# A nanobody against RsfS

An isoleucine on a loop of ribosomal silencing factor RsfS lay at the heart of this site, touched by both the framework and the CDRs of the starting nanobody. Beside the loop, strands and helices presented a largely hydrophobic surface.

Target sequence: MAGVSGDTELIKNMIVSIIDQNKGHDIVTFDVQNKTIIAKYMIIASGDSSRHVKALAEHVIKSLKPHDKADVEGMDEGNWVIVNFQGIMVHIFRPEVREYYKIEELWN

Starting nanobody: QVQLQESGGGLVQAGGSLRLSCAASGNIDNINDMGWYRQAPGKEREFVAGILGDITVYADSVKGRFTISRDNAKNTVYLQMNSLKPEDTAVYYCAAAARSVDERYWGQGTQVTVSS

In silico complex, binder last:
């Protein structure tokens, strides 16, 4: 469903706050709903290690649980975790992995 | 201009499989990602699956049953649809998003009908 944009933006802002509160860094957000078909917002952030990346993702997933189930990929390895929730796509990277893939350059 | 040509639709029994194809032509260097939407009679067009590089995204209703893939050499995106249900009956539209402009391209659609 093309969504209730107000609710989506509030959830996006909550996710950013959770990542920031848990020491995620280099947090950037893009409004991509006119640039891609796979998401409305992308949040891209870094954790310091695979363990930290996984912990950030776990905090995000936990915060979303009261609303609905999120789709999660990459949790086992913790190099690049994607949490997808209602058009919000959260990418949590180790810094060297982020630099290798450069996915945020698609939105500049 | 980008043109999208779907193929592979048809009539299939529940539990069966179909594979849709969407070939892109024209100014394809400007395509960022591609994917599939569907529209059942009397319903709004809904997202089915999308692919951006190595990233794939699926609607909850099709996850585990449908697989999207891309052949970059042919500028073609595929949707493998397994374990089809009558609820999957719809016109399936290929879609592409341009990188450099706020513009979406749509195919004409291909009918998928799943009988019980």
């Amino acid at each position: 469903m093309a969504g209730v944009s107000g609710d989506t933006e509030l959830i996006k802002n909550m996710i950013v706050s959770i990542i920031d509160q848990n020491k995620g860094h280099d947090i950037v957000t893009f409004d991509v709903q006119n640039k891609t078909i796979i998401a409305k917002y992308m949040i891209i952030a870094s954790g310091d290690s695979s363990r930290h990346v996984k912990a950030l993702a776990e905090h995000v997933i936990k915060s979303l649980k009261p609303h609905d189930k999120a789709d999660v990929e990459g949790m086992d390895e913790g190099n690049w975790v994607i949490v997808n929730f209602q058009g919000i796509m959260v990418h949590i990277f180790r810094p060297e992995v982020r630099e290798y893939y450069k996915i945020e350059e698609l939105w500049n | 201009q980008v043109q999208l040509q779907e193929s592979g639709g048809g009539l299939v029994q529940a539990g069966g499989s179909l594979r849709l194809s969407c070939a892109a032509s024209g100014n394809i260097d400007n395509i960022n990602d591609m994917g599939w939407y569907r529209q059942a009679p009397g319903k709004e067009r809904e997202f089915v699956a999308g692919i951006l590089g190595d990233i794939t995204v699926y609607a909850d209703s099709v996850k585990g049953r449908f697989t999207i893939s891309r052949d970059n050499a042919k500028n073609t995106v595929y949707l493998q649809m397994n374990s089809l249900k009558p609820e999957d009956t719809a016109v399936y539209y290929c879609a592409a998003a341009a990188r450099s402009v706020d513009e979406r391209y749509w195919g004409q659609g291909t009918q998928v009908t799943v009988s019980s």

All structures here were predicted by computer, and all outcomes were calculated from the modelled interface, not measured. Nanobody residues are numbered sequentially, without an antibody numbering scheme. Every edit was made in the nanobody, on the best design so far, and judged against that design.

## The loop around target I37 and its hydrophobic surroundings

Trial 1 made M34W+L52M. M34 in CDR1 had only grazed target I37, while L52 in CDR2 had rested against target I38, L106 and W107. The variant ranked lower and was dropped. Both new residues kept the old partners, and binder F47 and A97 picked up I37 as A97 let go of target T36. These small shifts did not explain the decline.

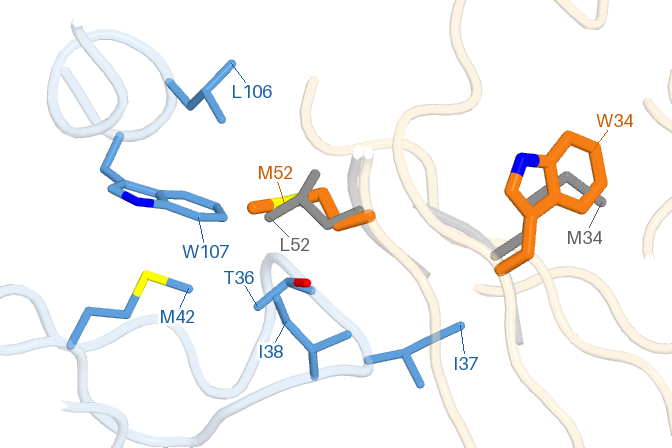
Edits M34W+L52M near target I37, I38, L106 and W107, with old side chains in gray, new ones in orange and target residues in blue. The close-ups each come from a single predicted structure, whose polar contacts are dashed; the description keeps to bonds found in a majority of the models.

Trial 2 combined V57A+R104F. V57 in CDR2 had touched target I38, and R104 in CDR3 had leaned on I37 while hydrogen bonding to the backbone of target Q33 and T36. Predicted affinity rose, and both edits were carried forward. A57 still reached I38, F104 lay against target N34, T36 and I37, and binder D33 and F47 now packed on I37 too. An aromatic ring may have covered this loop better than a flexible, charged chain, although the effects of the two edits could not be separated.

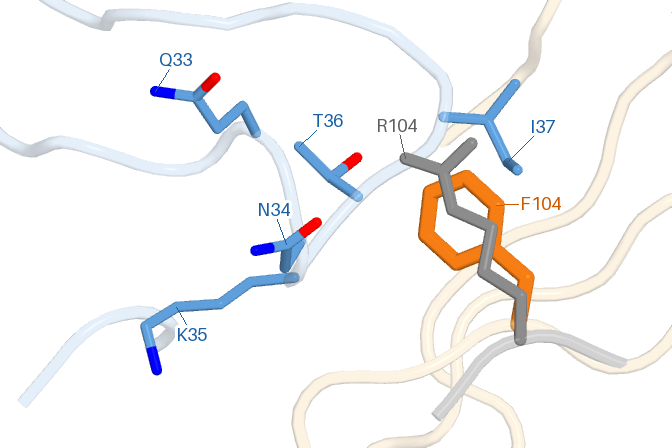
Edit R104F beside the target loop from Q33 to I37.

Trial 3 tested R99K in CDR3, where the arginine had just brushed target L106. The ranking was essentially unchanged, and the edit was not kept. The lysine made no lasting contact, so swapping one positive residue for another at the rim probably mattered little.

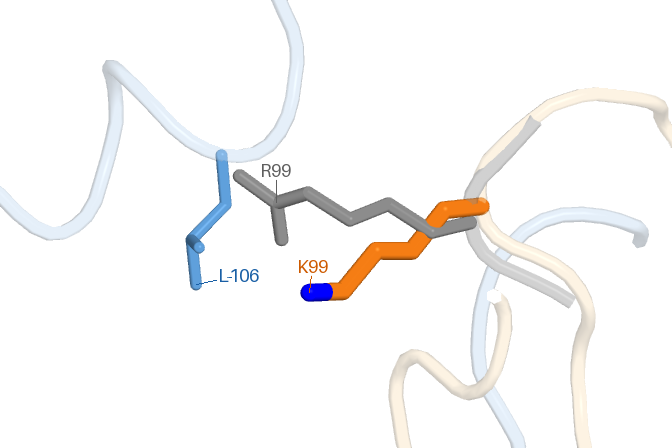
Edit R99K near target L106.

## Target K35 and the neighboring surfaces

Trial 4 introduced D102N. This CDR3 aspartate had packed against target K35 and formed a salt bridge with it. Predicted affinity fell sharply. The asparagine touched target N34 and no longer engaged the lysine. Because the two side chains are nearly the same size and shape, the missing negative charge was the likely cause, and D102 stayed.

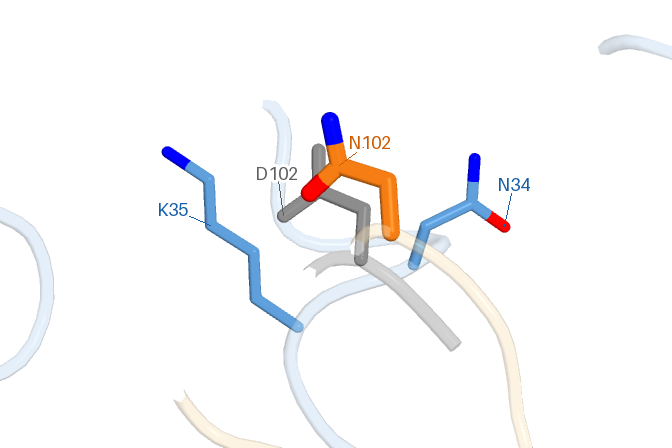
Edit D102N with target N34 and K35.

In trial 5 the edits were D33M+L52I. D33 in CDR1 had hydrogen bonded to target T36 and the backbone of I37, packing on both, and L52 had touched target I38 and W107. The pair came out behind in the prediction and was discarded. The nanobody had adopted another pose, with M33 on target L10, I11 and H67 and I52 on target M14. Methionine cannot reproduce aspartate's hydrogen bonds, which may have loosened the original placement, but L52I could also have contributed.

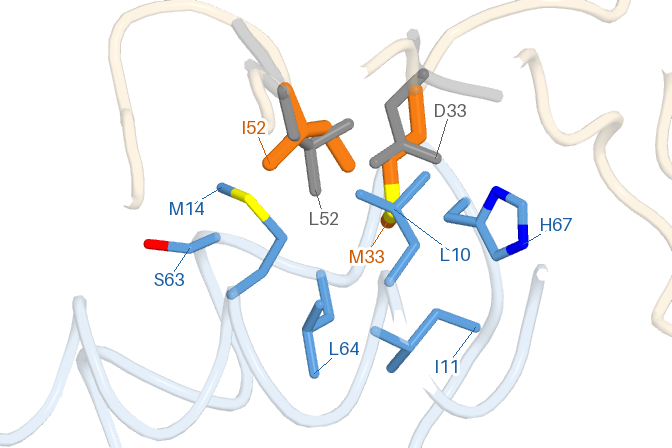
Edits D33M+L52I near target L10, I11, M14 and H67, with the old binder laid onto the new pose.

Trial 6 paired I55L+D102N. I55 in CDR2 had sat against target I38, W80 and M89, and D102 had held the salt bridge to K35. This variant scored far below the best design so far. L55 traded M89 for target H91, and N102 again touched only N34. Since D102N had caused a large drop alone, little could be concluded about the leucine. Neither edit was kept.

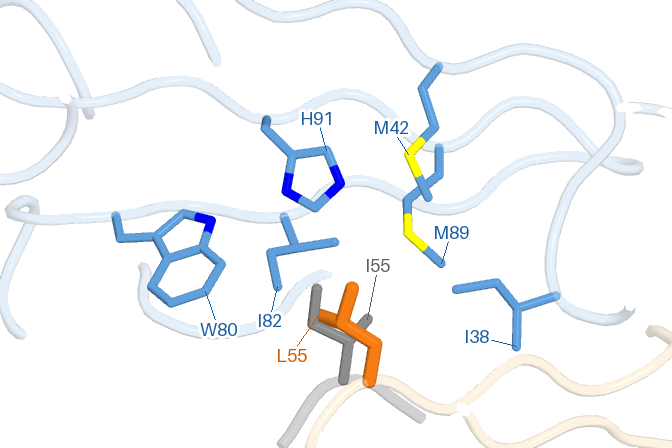
Edit I55L among target I38, W80, M89 and H91.

Trial 7 applied A57I+F104R, changing the alanine on target I38 and the ring on target N34, T36 and I37. It ranked much lower and was set aside. I57 extended to target N84 and M89, and R104 recovered its backbone hydrogen bonds to Q33 and T36. More contacts did not make a better design. Together with trial 2, this suggested a preference for a small residue at 57, a ring at 104, or both.

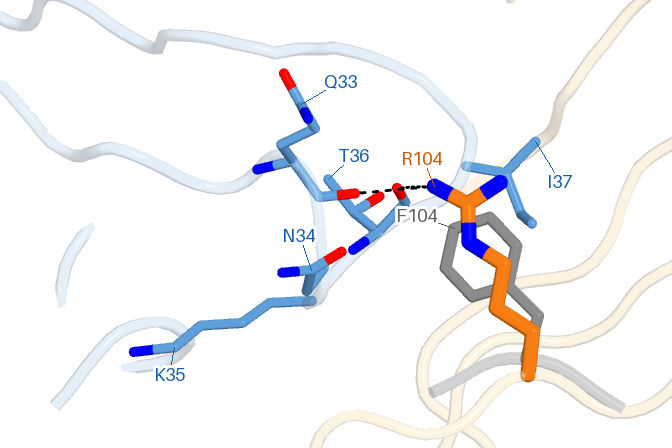
Edit F104R along target Q33, N34, T36 and I37.

## Between the loop and target W107

Trial 8 made the single edit N32L in CDR1, where the asparagine had hydrogen bonded to the backbone of target K35. It scored above the best design so far and took its place. The leucine packed against target T36 and W107, while binder L52 lost its own contact with W107. Covering part of the tryptophan with a nonpolar side chain was plausibly worth more than a hydrogen bond for which water could compete.

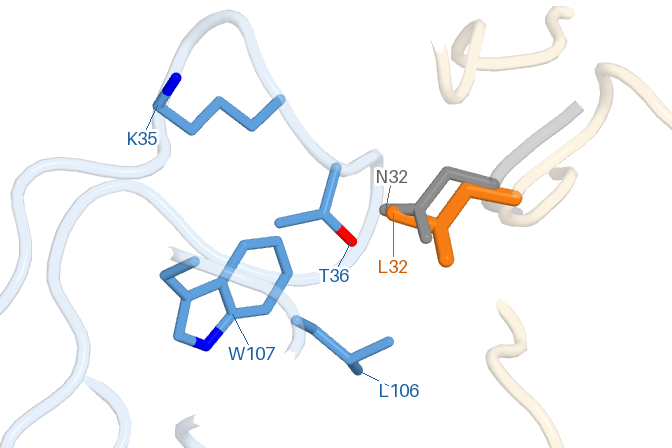
Edit N32L between target K35, T36 and W107.

Trial 9 brought in D54F+F104L. D54 in CDR2 had no stable partner on the target, whereas F104 had covered N34, T36 and I37. Predicted affinity fell, so neither edit went forward. F54 reached target W80, but L104 missed T36, and binder L32 lost that residue as well. Thinner coverage of the loop may have outweighed the new aromatic contact.

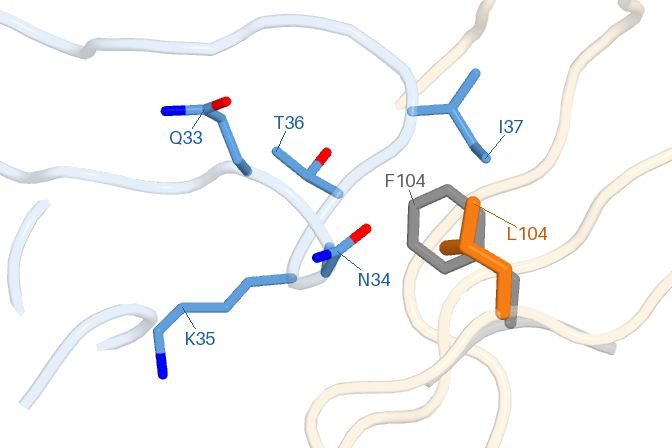
Edit F104L beside target N34, T36 and I37.

Trial 10 used D33V+L52I, replacing the aspartate bonded to target T36 and I37 and the leucine resting on I38. The design ranked lower and was dropped. Once more the pose changed, placing V33 on target L10 and M14, and I52 on target M14 and L64. Valine, like methionine, has no side-chain group for those hydrogen bonds. However, trials 5 and 10 both included L52I, so neither isolated the role of D33.

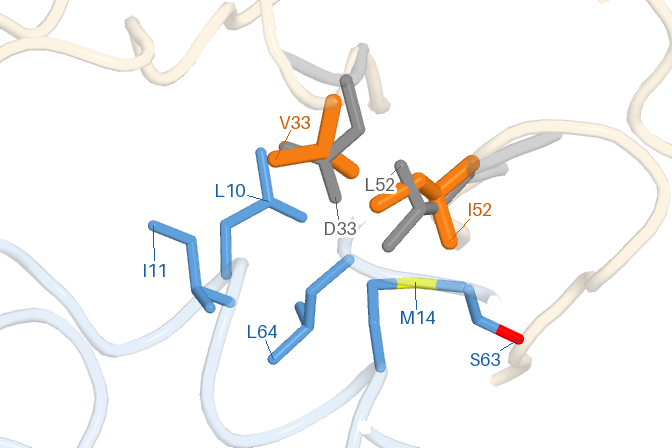
Edits D33V+L52I near target L10, M14 and L64, with the old binder laid onto the new pose.

Trial 11 joined L32M+D102E. L32 had touched target T36 and W107, and D102 had lain against N34 and K35, forming its salt bridge with the lysine. The prediction put the variant about level, and the best design so far remained. M32 packed on target L106 and W107, binder L52 regained W107, and E102 preserved the aspartate's contacts, salt bridge included. Set beside D102N, this suggested that charge mattered more than exact length at 102.

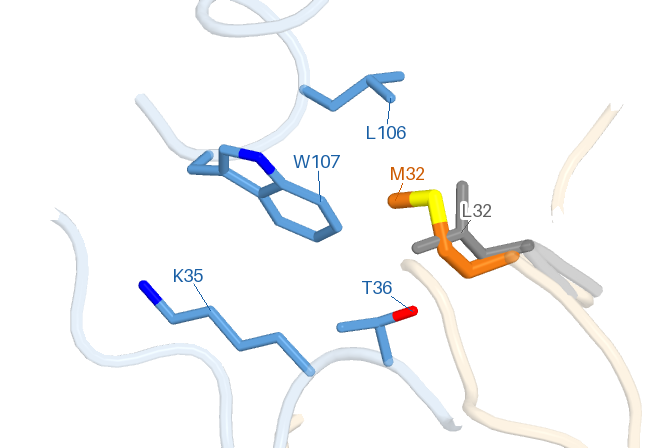
Edit L32M near target T36, L106 and W107.

## The edge at target Y101 and the loop under CDR3

The edits of trial 12 were G53R+A98L. G53 in CDR2 had made no persistent contact, and A98 in CDR3 had barely reached target K35. The pair came out ahead in the prediction, and both were carried forward. R53 hydrogen bonded to the backbone of target Y101 and packed on L106, while binder L52 touched W107 again. Arginine can lay its aliphatic stem on a hydrophobic surface and donate a hydrogen bond from its tip. That made it the likelier contributor, since L98 had no steady contact, but neither edit was tested alone.

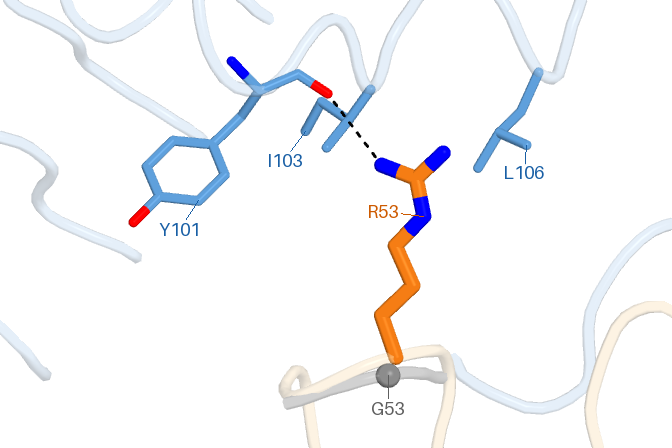
Edit G53R with target Y101, I103 and L106.

Trial 13 tried L32V+A97L. L32 had rested on target W107, and A97 in CDR3 on T36 and I37. Predicted affinity fell steeply, and the pair was rejected. V32 still touched W107, and L97 spread across the loop from N34 to I37. Meanwhile binder D102 lost its packing and salt bridge with K35, and F104 lost N34. The larger residue at 97 may have crowded its CDR3 neighbors out of position.

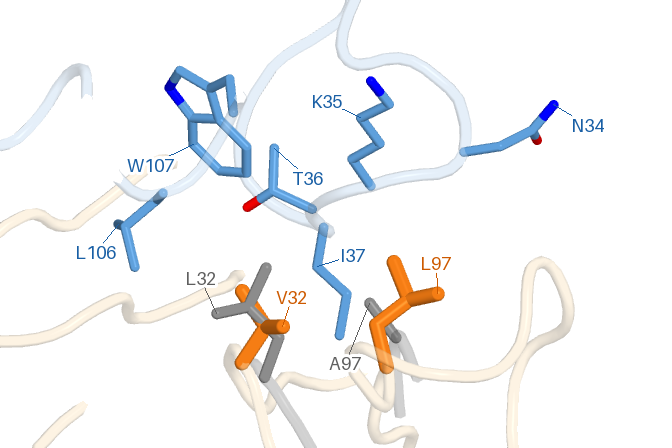
Edits L32V+A97L beside the target loop from N34 to I37 and target W107.

Trial 14 made I51V+F104N. I51 in CDR2 had only skimmed target I38, while F104 had packed on N34, T36 and I37. The variant scored below the best design so far and was not retained. V51 remained marginal, and N104 hardly touched I37. Binder Y37 and A97 also lost target I37, and D102 shifted its packing from K35 to N34. A small polar residue probably could not fill the space left by the ring.

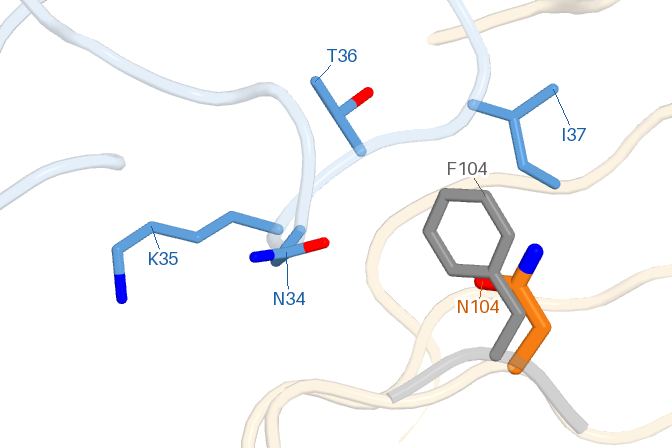
Edit F104N near target N34, K35, T36 and I37.

## Target I37 and the strand surface at W80

Trial 15 combined D33F+R53Y. D33 had hydrogen bonded to target T36 and I37, and R53 had bonded to the Y101 backbone and packed on L106. This design ranked far lower and was discarded. No reliable pose emerged, so new contacts could not be assigned. Lost hydrogen bonds or the bulk of the rings could have been responsible.

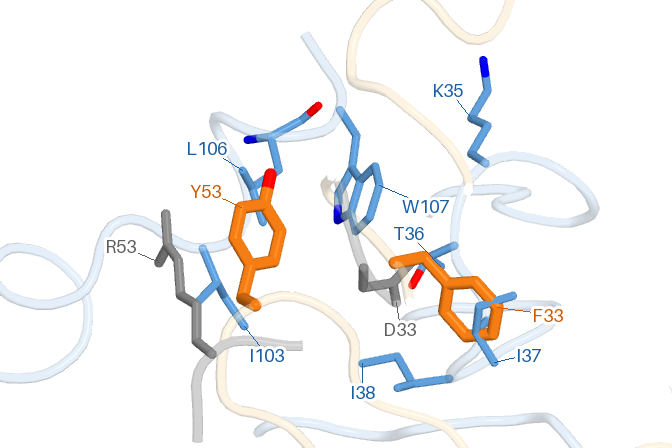
Edits D33F+R53Y near target T36, I37 and L106, with the variant laid onto the earlier design's pose.

Trial 16 tested G35S, at a CDR1 glycine that had made only faint contact with target I37. Predicted affinity fell a long way, and the glycine stayed. The placement of the nanobody became uncertain, leaving no contacts to explain the result. Even a serine may have been too large beside I37, or it may have disturbed the nanobody's own packing.

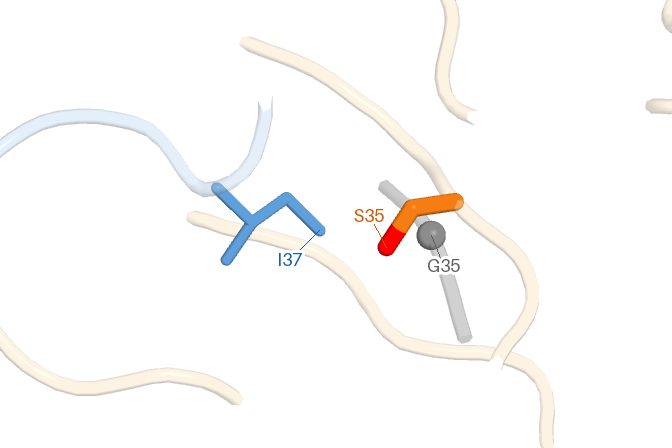
Edit G35S next to target I37.

Trial 17 introduced A97F+F104A. Both old residues had touched target T36 and I37, and F104 had also reached N34. The variant came out behind in the prediction and was dropped. F97 contacted the loop from N34 to I37, A104 had no stable contact, and binder D102 stopped packing on K35. A ring at 97 apparently did not substitute for one at 104.

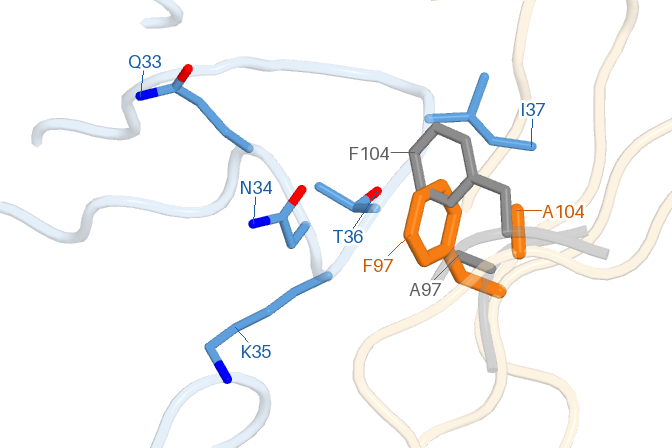
Edits A97F+F104A along the target loop from Q33 to I37.

Trial 18 made I55W, where the isoleucine had fitted against target I38, W80 and M89. It ranked lower, so I55 was retained. The tryptophan kept those partners and added target H91, I103 and L106, but binder L52 lost W107 and R53 lost its hydrogen bond to Y101. The large ring probably gained its contacts by displacing its CDR2 neighbors.

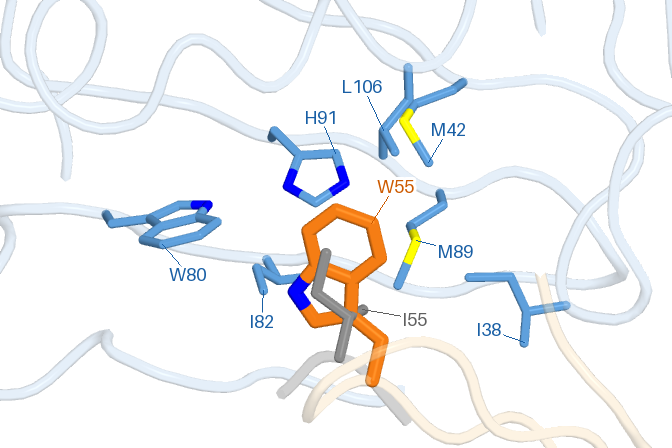
Edit I55W among target I38, W80, M89, H91 and L106.

## The whole interface

The best design overall came from trial 12 and carried N32L+G53R+V57A+A98L+R104F. It ranked far above the starting nanobody, and its interface was predicted with confidence.

Final nanobody: QVQLQESGGGLVQAGGSLRLSCAASGNIDNILDMGWYRQAPGKEREFVAGILRDITAYADSVKGRFTISRDNAKNTVYLQMNSLKPEDTAVYYCAAALRSVDEFYWGQGTQVTVSS

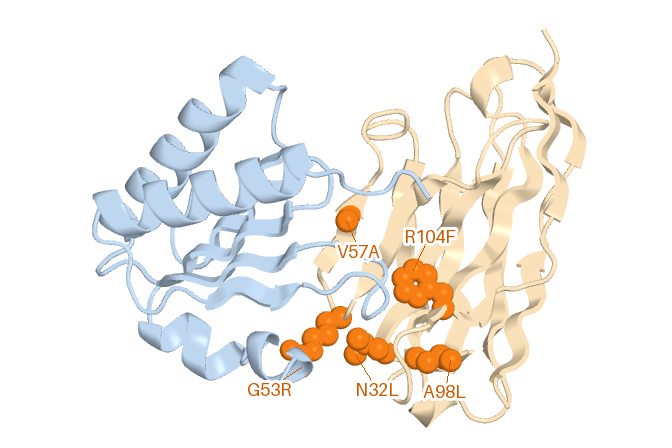
The final complex, with the target in pale blue, the binder in pale orange and side chains that differ from the start as orange spheres.

The predictions favored close coverage of the target loop from N34 to I38. Binder Y37, F47, A97 and F104 surrounded target I37, and every variant that gave up the ring at 104 fell behind, though always alongside another edit. D33 supplied hydrogen bonds to T36 and the I37 backbone. Target K35 called for a negative charge at binder position 102, where glutamate also appeared acceptable.

On the neighboring surface, the predictions favored moderately sized nonpolar side chains: L32 on target W107, L52 on I38, L106 and W107, and I55 on I38, W80 and M89. A57 sufficed beside I38, and R53 reached the Y101 backbone. Framework K63 kept a salt bridge with target D71, while binder D60 sat near the like charges of target D68 and D71, but neither position was tested.

The clearest things to avoid were neutralizing D102, adding a side chain at G35 and enlarging I55 to tryptophan. Paired edits also argued against bulk at 97 and hydrophobic replacements for D33. Extra contacts at one position were a poor trade in these predictions when neighboring residues lost their salt bridge or hydrogen bond.